Engineer: The target is a YokE-like PH domain-containing protein from Mammaliicoccus: MDKFDEMYDKTDYSHMSVLYKTTALVTINEDCKGDCGLFINDMFIVILNKKCDESYFLVSLHNITQKNGFLSKKAILEFPIEEDKVTIDFSFAKDRDNFIDSLNGMIESIRQKHEEEIEKERQEEYKKRDKKNIKRNALICLTKN

The starting minibinder is: KKGIVYLRMYELIKDDPDLRKFLFSEESDYIIKEAKQRGIDVNNDDPALLAFFKEEYEKRASQ

Computed backbone of the complex, before any changes:
Amino acid sequence: MDKFDEMYDKTDYSHMSVLYKTTALVTINEDCKGDCGLFINDMFIVILNKKCDESYFLVSLHNITQKNGFLSKKAILEFPIEEDKVTIDFSFAKDRDNFIDSLNGMIESIRQKHEEEIEKERQEEYKKRDKKNIKRNALICLTKN
Amino acid sequence: KKGIVYLRMYELIKDDPDLRKFLFSEESDYIIKEAKQRGIDVNNDDPALLAFFKEEYEKRASQ
Repeated sequence: MDKFDEMYDKTDYSHMSVLYKTTALVTINEDCKGDCGLFINDMFIVILNKKCDESYFLVSLHNITQKNGFLSKKAILEFPIEEDKVTIDFSFAKDRDNFIDSLNGMIESIRQKHEEEIEKERQEEYKKRDKKNIKRNALICLTKN
Repeated sequence: KKGIVYLRMYELIKDDPDLRKFLFSEESDYIIKEAKQRGIDVNNDDPALLAFFKEEYEKRASQ
């Protein structure tokens, strides 16, 4: 892992905190890249080794498929906009399942962040409307008396 | 490095909360492919890519 950490520090993503990291055998489409460092930050999955310097925007991930073989536990990521299929092969199902859980967790966290930002803006708008309604209601009470 | 265009876009728009929300939405995932199809050099022409991104946001916001 240390060699892959050094590679990550040289990428354009080096200022972004790594939230999850692992290693696995990676194939992009039909091109086997070999053992790669896999890094997830709050925007991207980054895939690194001597032959591979690739990254994908997490929001672009369309589908995750799992396949089991004899000594092979695969996660298949589909990025249809990029027209790439990324196959990640783990020796053990636990490592694949942890990777998938972490990936899904990051994507859900990104979606929740957007929903929270929209709701915060909506609540600020309601507060402005509530201030106007309070002033109007106060005026109505004054005129009734 | 197919993700790098999204990093560049984020740096161009991150101070605008409406554009930032659009970037992280599924509604904007067609934009890089469509920009390429229209002949925008998405790897080198930040002003053209940004202008296209804003145009697409404004179309959707007006509907």

Analyst: All structures and effects on binding here are computed predictions, presumably sensible guesses, and none is measured.

Engineer: The first design makes E11Q and R20H in the binder. E11, in helix 1, has no lasting target contact, while R20, in helix 2, grazes target H114 and E117. What happens?

Analyst: The pair is expected to hurt badly, so the starting design remains our template. No reliable bound arrangement emerges. Losing charged side chains may matter, but such sparse contacts don't explain the drop.

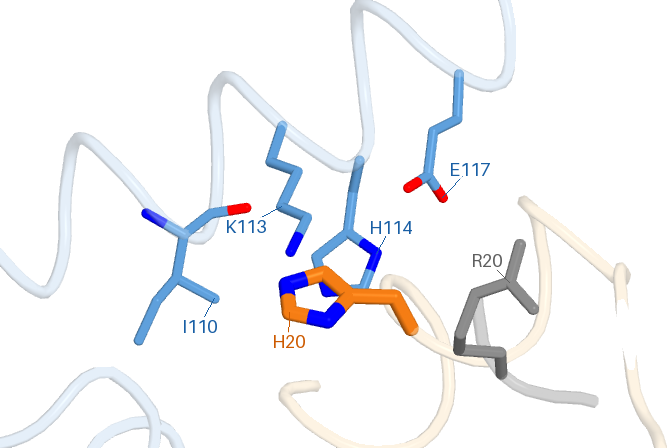
R20H, laid onto the template's pose, near target I110, K113, H114 and E117, with the old side chain gray, the new one orange and target residues blue. Throughout, dashed lines are the polar contacts of just the one model drawn; the text follows the consensus of the predictions, so the two can differ.

Engineer: What about R20K with Y30R? Besides that same arginine, this replaces a helix 3 tyrosine that brushes target I81.

Analyst: These are also expected to hurt greatly, leaving the binder's placement uncertain. Lysine keeps the positive charge, so perhaps arginine's shape matters, or the aromatic ring beside target I81, or both.

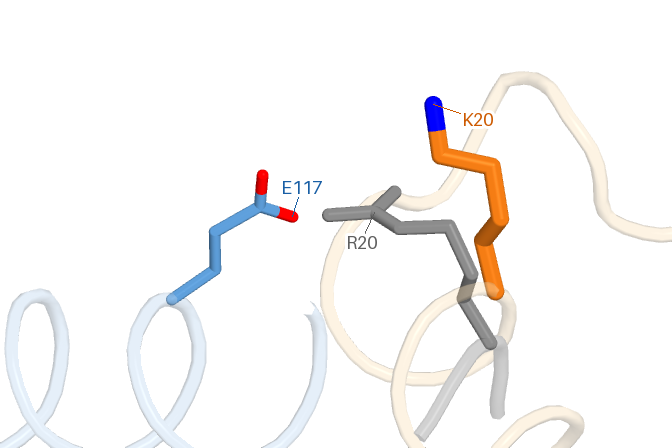
R20K beside target E117.

Engineer: Next are F24V and D29E. Binder F24, in helix 2, nestles among target M43, F57, I110 and H114, and D29, in helix 3, rests on target I81.

Analyst: Together they are expected to hurt severely. The binder finds no convincing position. Valine may be too small to fill that largely hydrophobic site, though the longer acid at 29 could contribute.

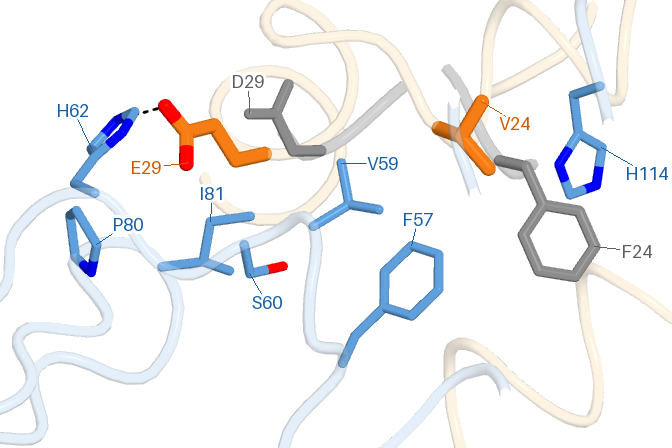
F24V and D29E with target F57, V59, S60, H62, P80, I81 and H114.

Engineer: And F24H with K21W? In helix 2, binder K21 lies against target I118 and forms a salt bridge with E121.

Analyst: That combination is expected to hurt a great deal, again without a dependable complex. Histidine keeps a ring at 24 but is smaller and more polar. Both replacements fit a need for hydrophobic bulk there, although the large tryptophan could share the blame.

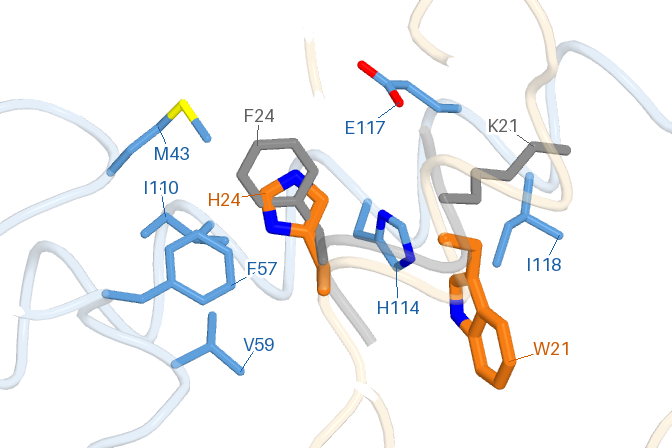
F24H and K21W with target M43, F57, V59, I110, H114, E117 and I118.

Engineer: How do K1I and Y6T fare? Binder K1 forms salt bridges with target D12 and D53 and a backbone hydrogen bond to E54. Y6, in helix 1, sits against target F44 and F57.

Analyst: They are expected to hurt sharply, and the resulting contacts are too uncertain to read. The design gives up a positive side chain beside acids and a ring beside two phenylalanines, and either loss could be costly.

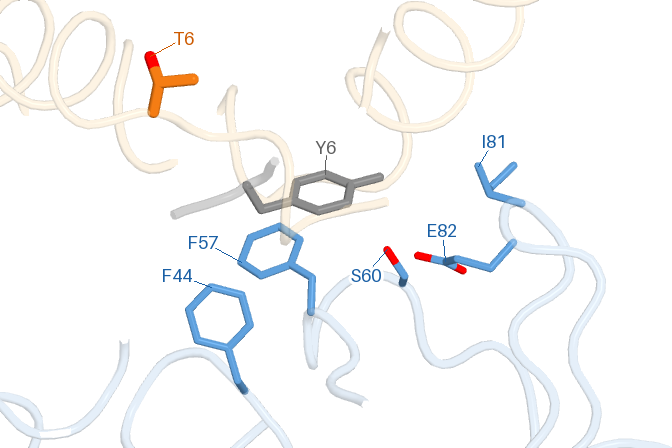
Y6T, overlaid on the template's pose, with target F44, F57, S60, I81 and E82.

Engineer: Now take E26D and D29P. Binder E26, in the loop before helix 3, pairs with target R111, while D29 leans on target I81.

Analyst: This is expected to help, and the design becomes the template. D26 loses the salt bridge and only skims target V59, but P29 fits against V59, S60 and I81. Binder K33 trades its salt bridge with target E83 for packing against I81, and binder I4 stops packing against target Y13. Proline's compact nonpolar ring plausibly suits this patch better than an acid, though the two mutations aren't separated here.

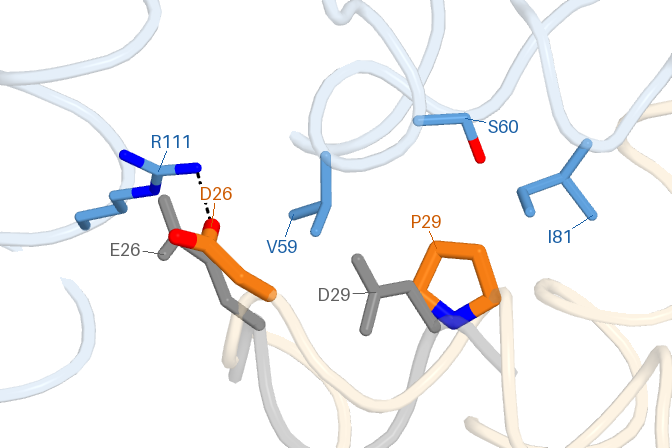
D29P and E26D with target V59, S60, I81 and R111.

Engineer: From there, what do I4Q and D26E do? Binder I4, in helix 1, contacts target D12, and D26 has that faint touch on V59.

Analyst: They are expected to make little difference, so the template stands. Q4 hydrogen-bonds to target D12, and binder K2 loses its packing against target D84. E26 just brushes V59, without regaining its salt bridge. That hints that proline supplies the earlier gain, unless the two mutations here offset each other.

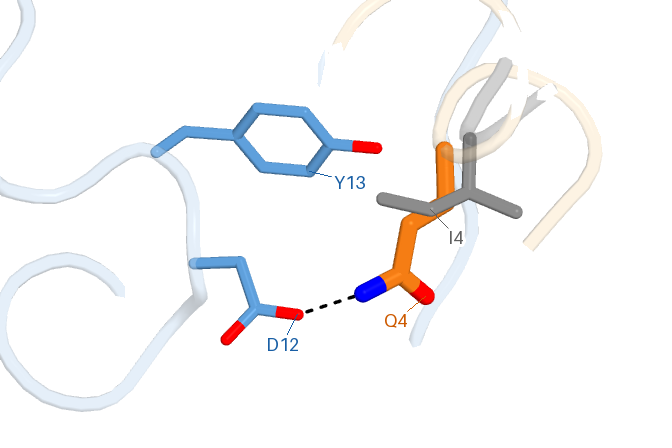
I4Q beside target D12 and Y13.

Engineer: Suppose we make I4Y and P29L, replacing the isoleucine on target D12 and the proline on target V59, S60 and I81.

Analyst: That is expected to hurt. Y4 still meets D12 and has a backbone hydrogen bond to target Y13. L29 keeps V59 and I81 but loses S60, while binder K33 leaves I81 for target E83. Hydrophobicity alone may be insufficient at 29, with proline's shape also counting, but the tyrosine's share is unknown.

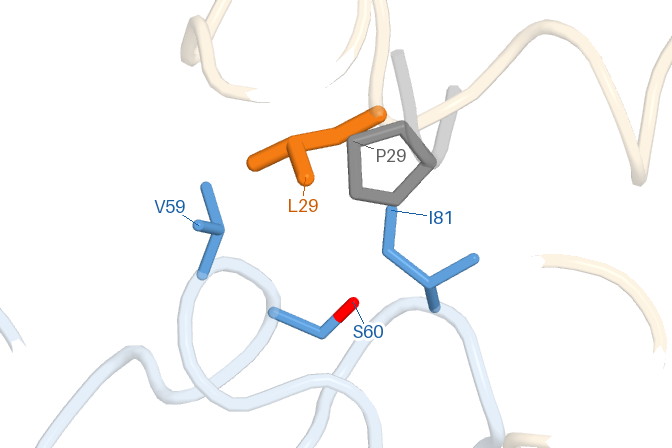
P29L with target V59, S60 and I81.

Engineer: What about Y6M and R20Y? Binder Y6 lies on target F44 and F57, and in this template R20 rests on target H114 and forms a salt bridge with E121.

Analyst: The mutations are expected to hurt heavily, with no trustworthy placement of the binder. Methionine lacks the flat ring at 6, and tyrosine cannot supply the charge at 20. Either might be responsible.

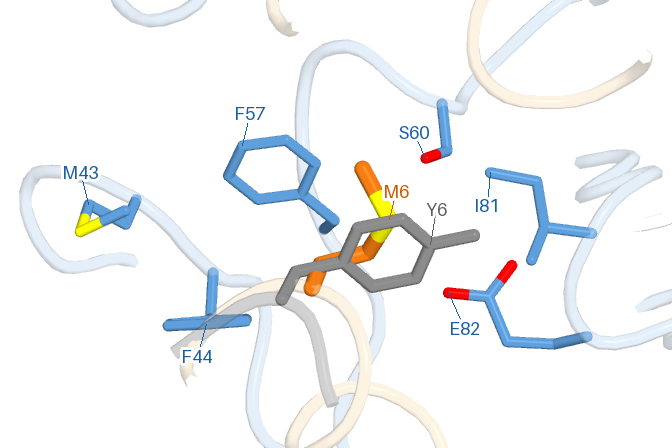
Y6M with target M43, F44, F57, S60, I81 and E82.

Engineer: Then D18L and K21R, both in helix 2? D18 only grazes target R122, and K21 lies along target I118.

Analyst: The expected effect is about neutral, and neither is kept. Both new side chains contact I118, and binder I4 regains its packing against target Y13. R21 forms a salt bridge with target E115 but also approaches the positive R122, so repulsion may cancel the gains.

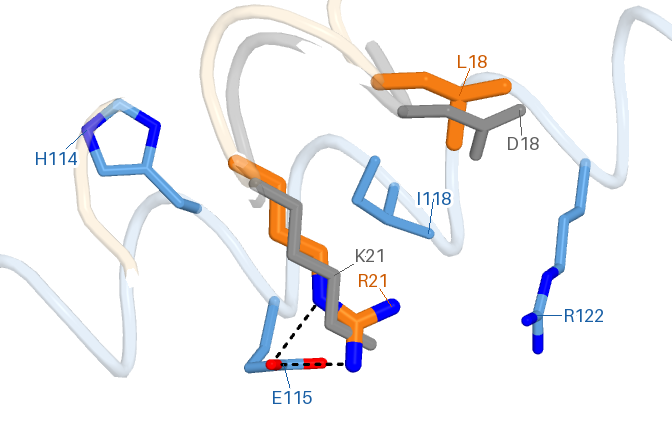
K21R and D18L with target H114, E115, I118 and R122.

Engineer: Consider L23S and P29S. Binder L23, in helix 2, lightly touches target F57, while P29 covers target V59, S60 and I81.

Analyst: The two serines are expected to hurt a lot. S23 skims target M43 and F57. S29 keeps I81 and hydrogen-bonds to target S60 and E82, but loses V59. Despite other new contacts, binder K1 and K2 lose backbone hydrogen bonds to target E54 and S55. The added polar contacts apparently cannot make up for these losses, and removing leucine may also loosen the binder's fold.

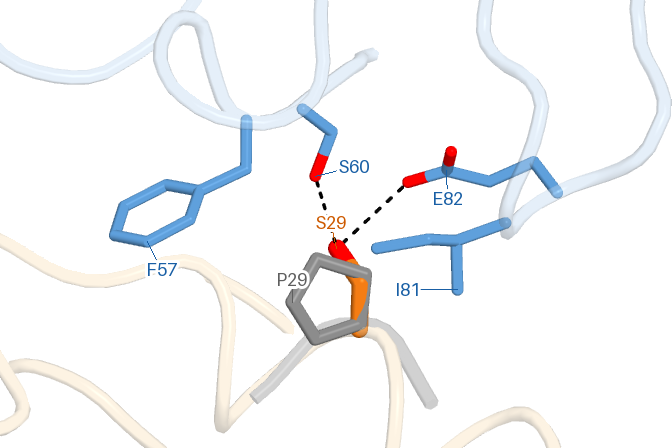
P29S, with the template laid onto the new pose, near target F57, S60, I81 and E82.

Engineer: How about Y6I and R20Q? These replace the ring on target F44 and F57 and the arginine on target H114 and E121.

Analyst: This pair is expected to hurt severely. I6 still reaches both phenylalanines, but Q20 has no salt bridge and scarcely meets H114. Binder L23 settles against target F57, while the backbone bonds from K1 and K2 to target E54 and S55 disappear again. Altered packing or the lost charge may shift the binder enough to disturb its N-terminus.

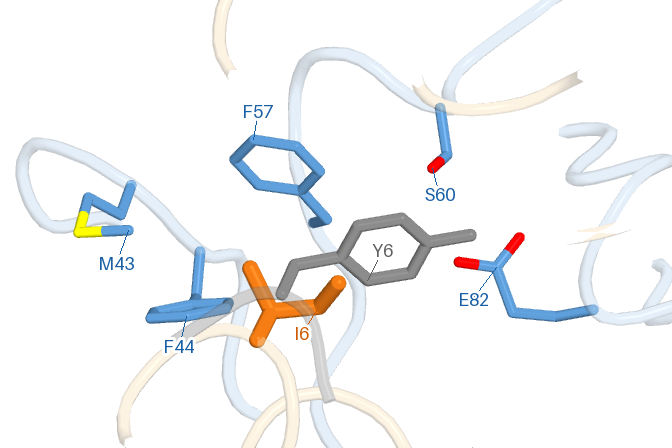
Y6I with target M43, F44, F57, S60 and E82.

Engineer: What comes of D18G and K21A? The old residues are again the aspartate brushing target R122 and the lysine on target I118.

Analyst: They are expected to help, and both enter the template. G18 has no persistent target contact, while A21 makes a backbone hydrogen bond to target H114. Smaller residues may let helix 2 sit more comfortably against the target helix, which would fit the lack of gain in designs with bulky replacements here. Neither mutation can be credited alone.

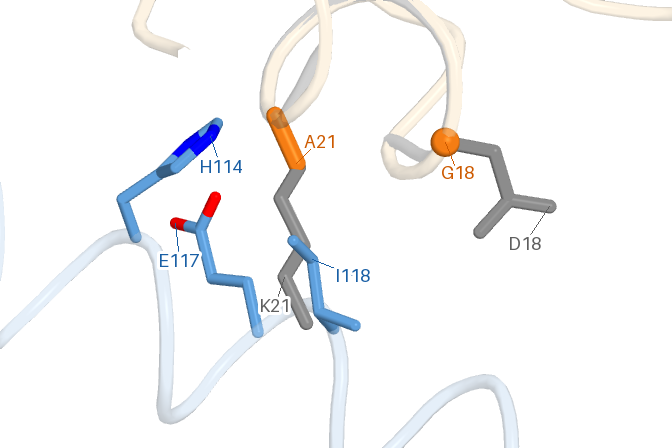
K21A and D18G, with the previous template laid onto the new pose, near target H114, E117 and I118.

Engineer: Next come G3A and Y10V in helix 1. G3 hydrogen-bonds through its backbone to target S55, and Y10 rests on target M43.

Analyst: These are expected to hurt greatly. V10 retains M43, and A3 presses against target F44, S55 and Y56, but glycine's hydrogen bonds are gone. Binder K2 also loses its backbone bonds to target E54 and S55 and its packing against Y56. Even a methyl group may wedge the backbones apart, although shrinking residue 10 could cost something too.

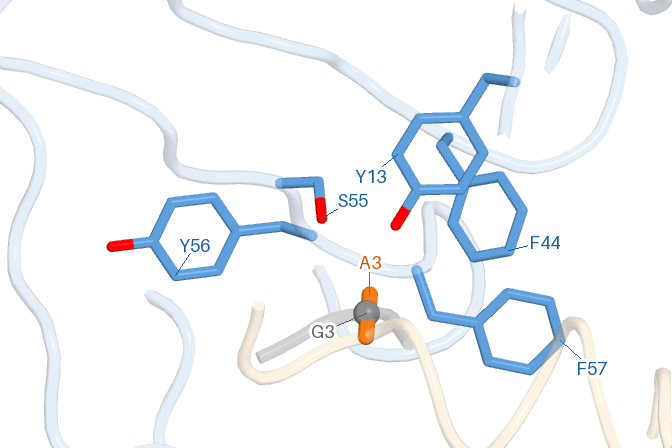
G3A with target Y13, F44, S55, Y56 and F57.

Engineer: And Y6F with F22H? Binder Y6 contacts target F44 and F57, while F22, in helix 2, just reaches target H114.

Analyst: The combination is expected to hurt. F6 keeps both aromatic partners, and H22 has no stable target contact. The missing hydroxyl might matter, or histidine might support the binder's fold less well. The contacts don't settle it.

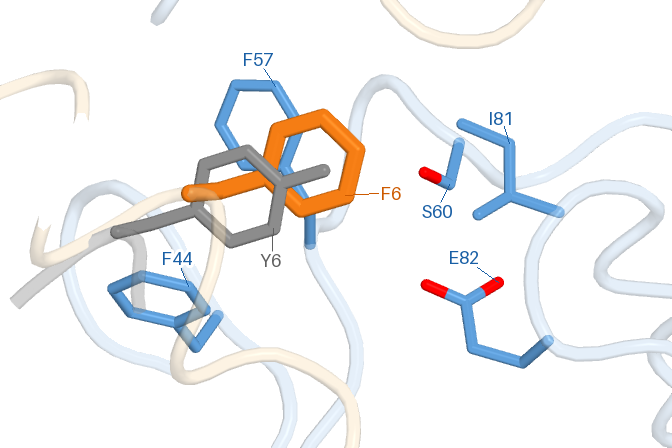
Y6F with target F44, F57, S60, I81 and E82.

Engineer: What if Y6F, on those same phenylalanines, comes with Y30I? Binder Y30 now sits against target I81.

Analyst: That is expected to hurt badly. F6 again holds its partners, but I30 loses I81. Binder K1, K2 and R20 gain contacts with target D12, E82 and H114 respectively, yet the backbone bonds from K1 and K2 to target E54 and S55 vanish. Since both designs share Y6F, the steeper drop suggests that Y30I is more damaging than F22H, perhaps because isoleucine lacks the ring's reach.

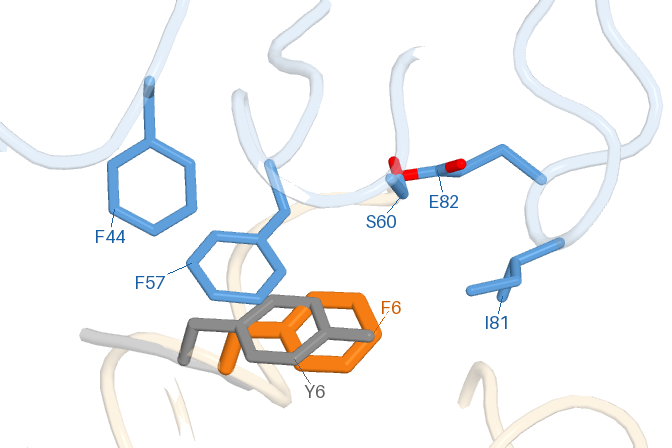
Y6F near target F44, F57, S60, I81 and E82.

Engineer: Which design comes out best overall?

Analyst: The template carrying D18G, K21A, E26D and D29P. Together these are expected to help greatly relative to the start, and the interface is predicted with confidence. Its sequence is: KKGIVYLRMYELIKDDPGLRAFLFSDESPYIIKEAKQRGIDVNNDDPALLAFFKEEYEKRASQ

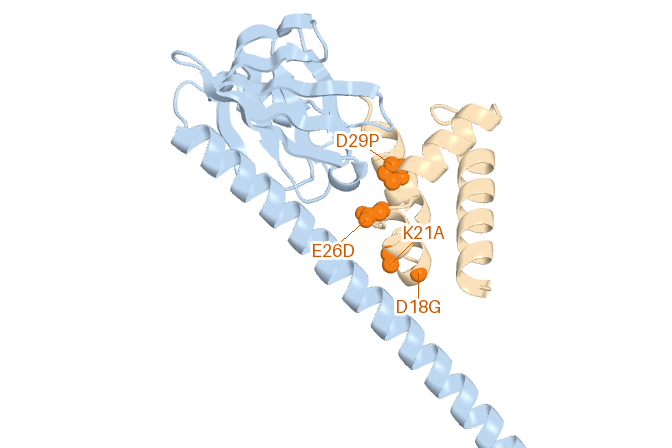
The final complex, with the target pale blue, the binder pale orange and side chains that differ from the start as orange spheres.

Engineer: So what does this target want from a binder?

Analyst: The mutations come in pairs, so individual preferences are inferences. The predictions favor an N-terminus whose backbone bonds to target E54 and S55, with glycine at 3 and lysines at 1 and 2 facing target D53 and D84. Along helix 1, binder I4, L7 and Y10 provide packing, and tyrosine is preferred at 6, against target F44 and F57.

They also favor a large hydrophobic ring at binder 24, among target M43, F57, I110 and H114, and arginine at 20, which pairs with target E117 in the final design. Small residues appear to suit 18 and 21. Proline at 29 covers target V59, S60 and I81, with binder Y30 and K33 joining it on I81. Either acid seems acceptable at 26.

The predictions argue against enlarging binder G3, replacing R20 or P29, or giving up the large rings at 6, 24 and 30. Extra contacts elsewhere are not expected to compensate for losing the N-terminal backbone hydrogen bonds.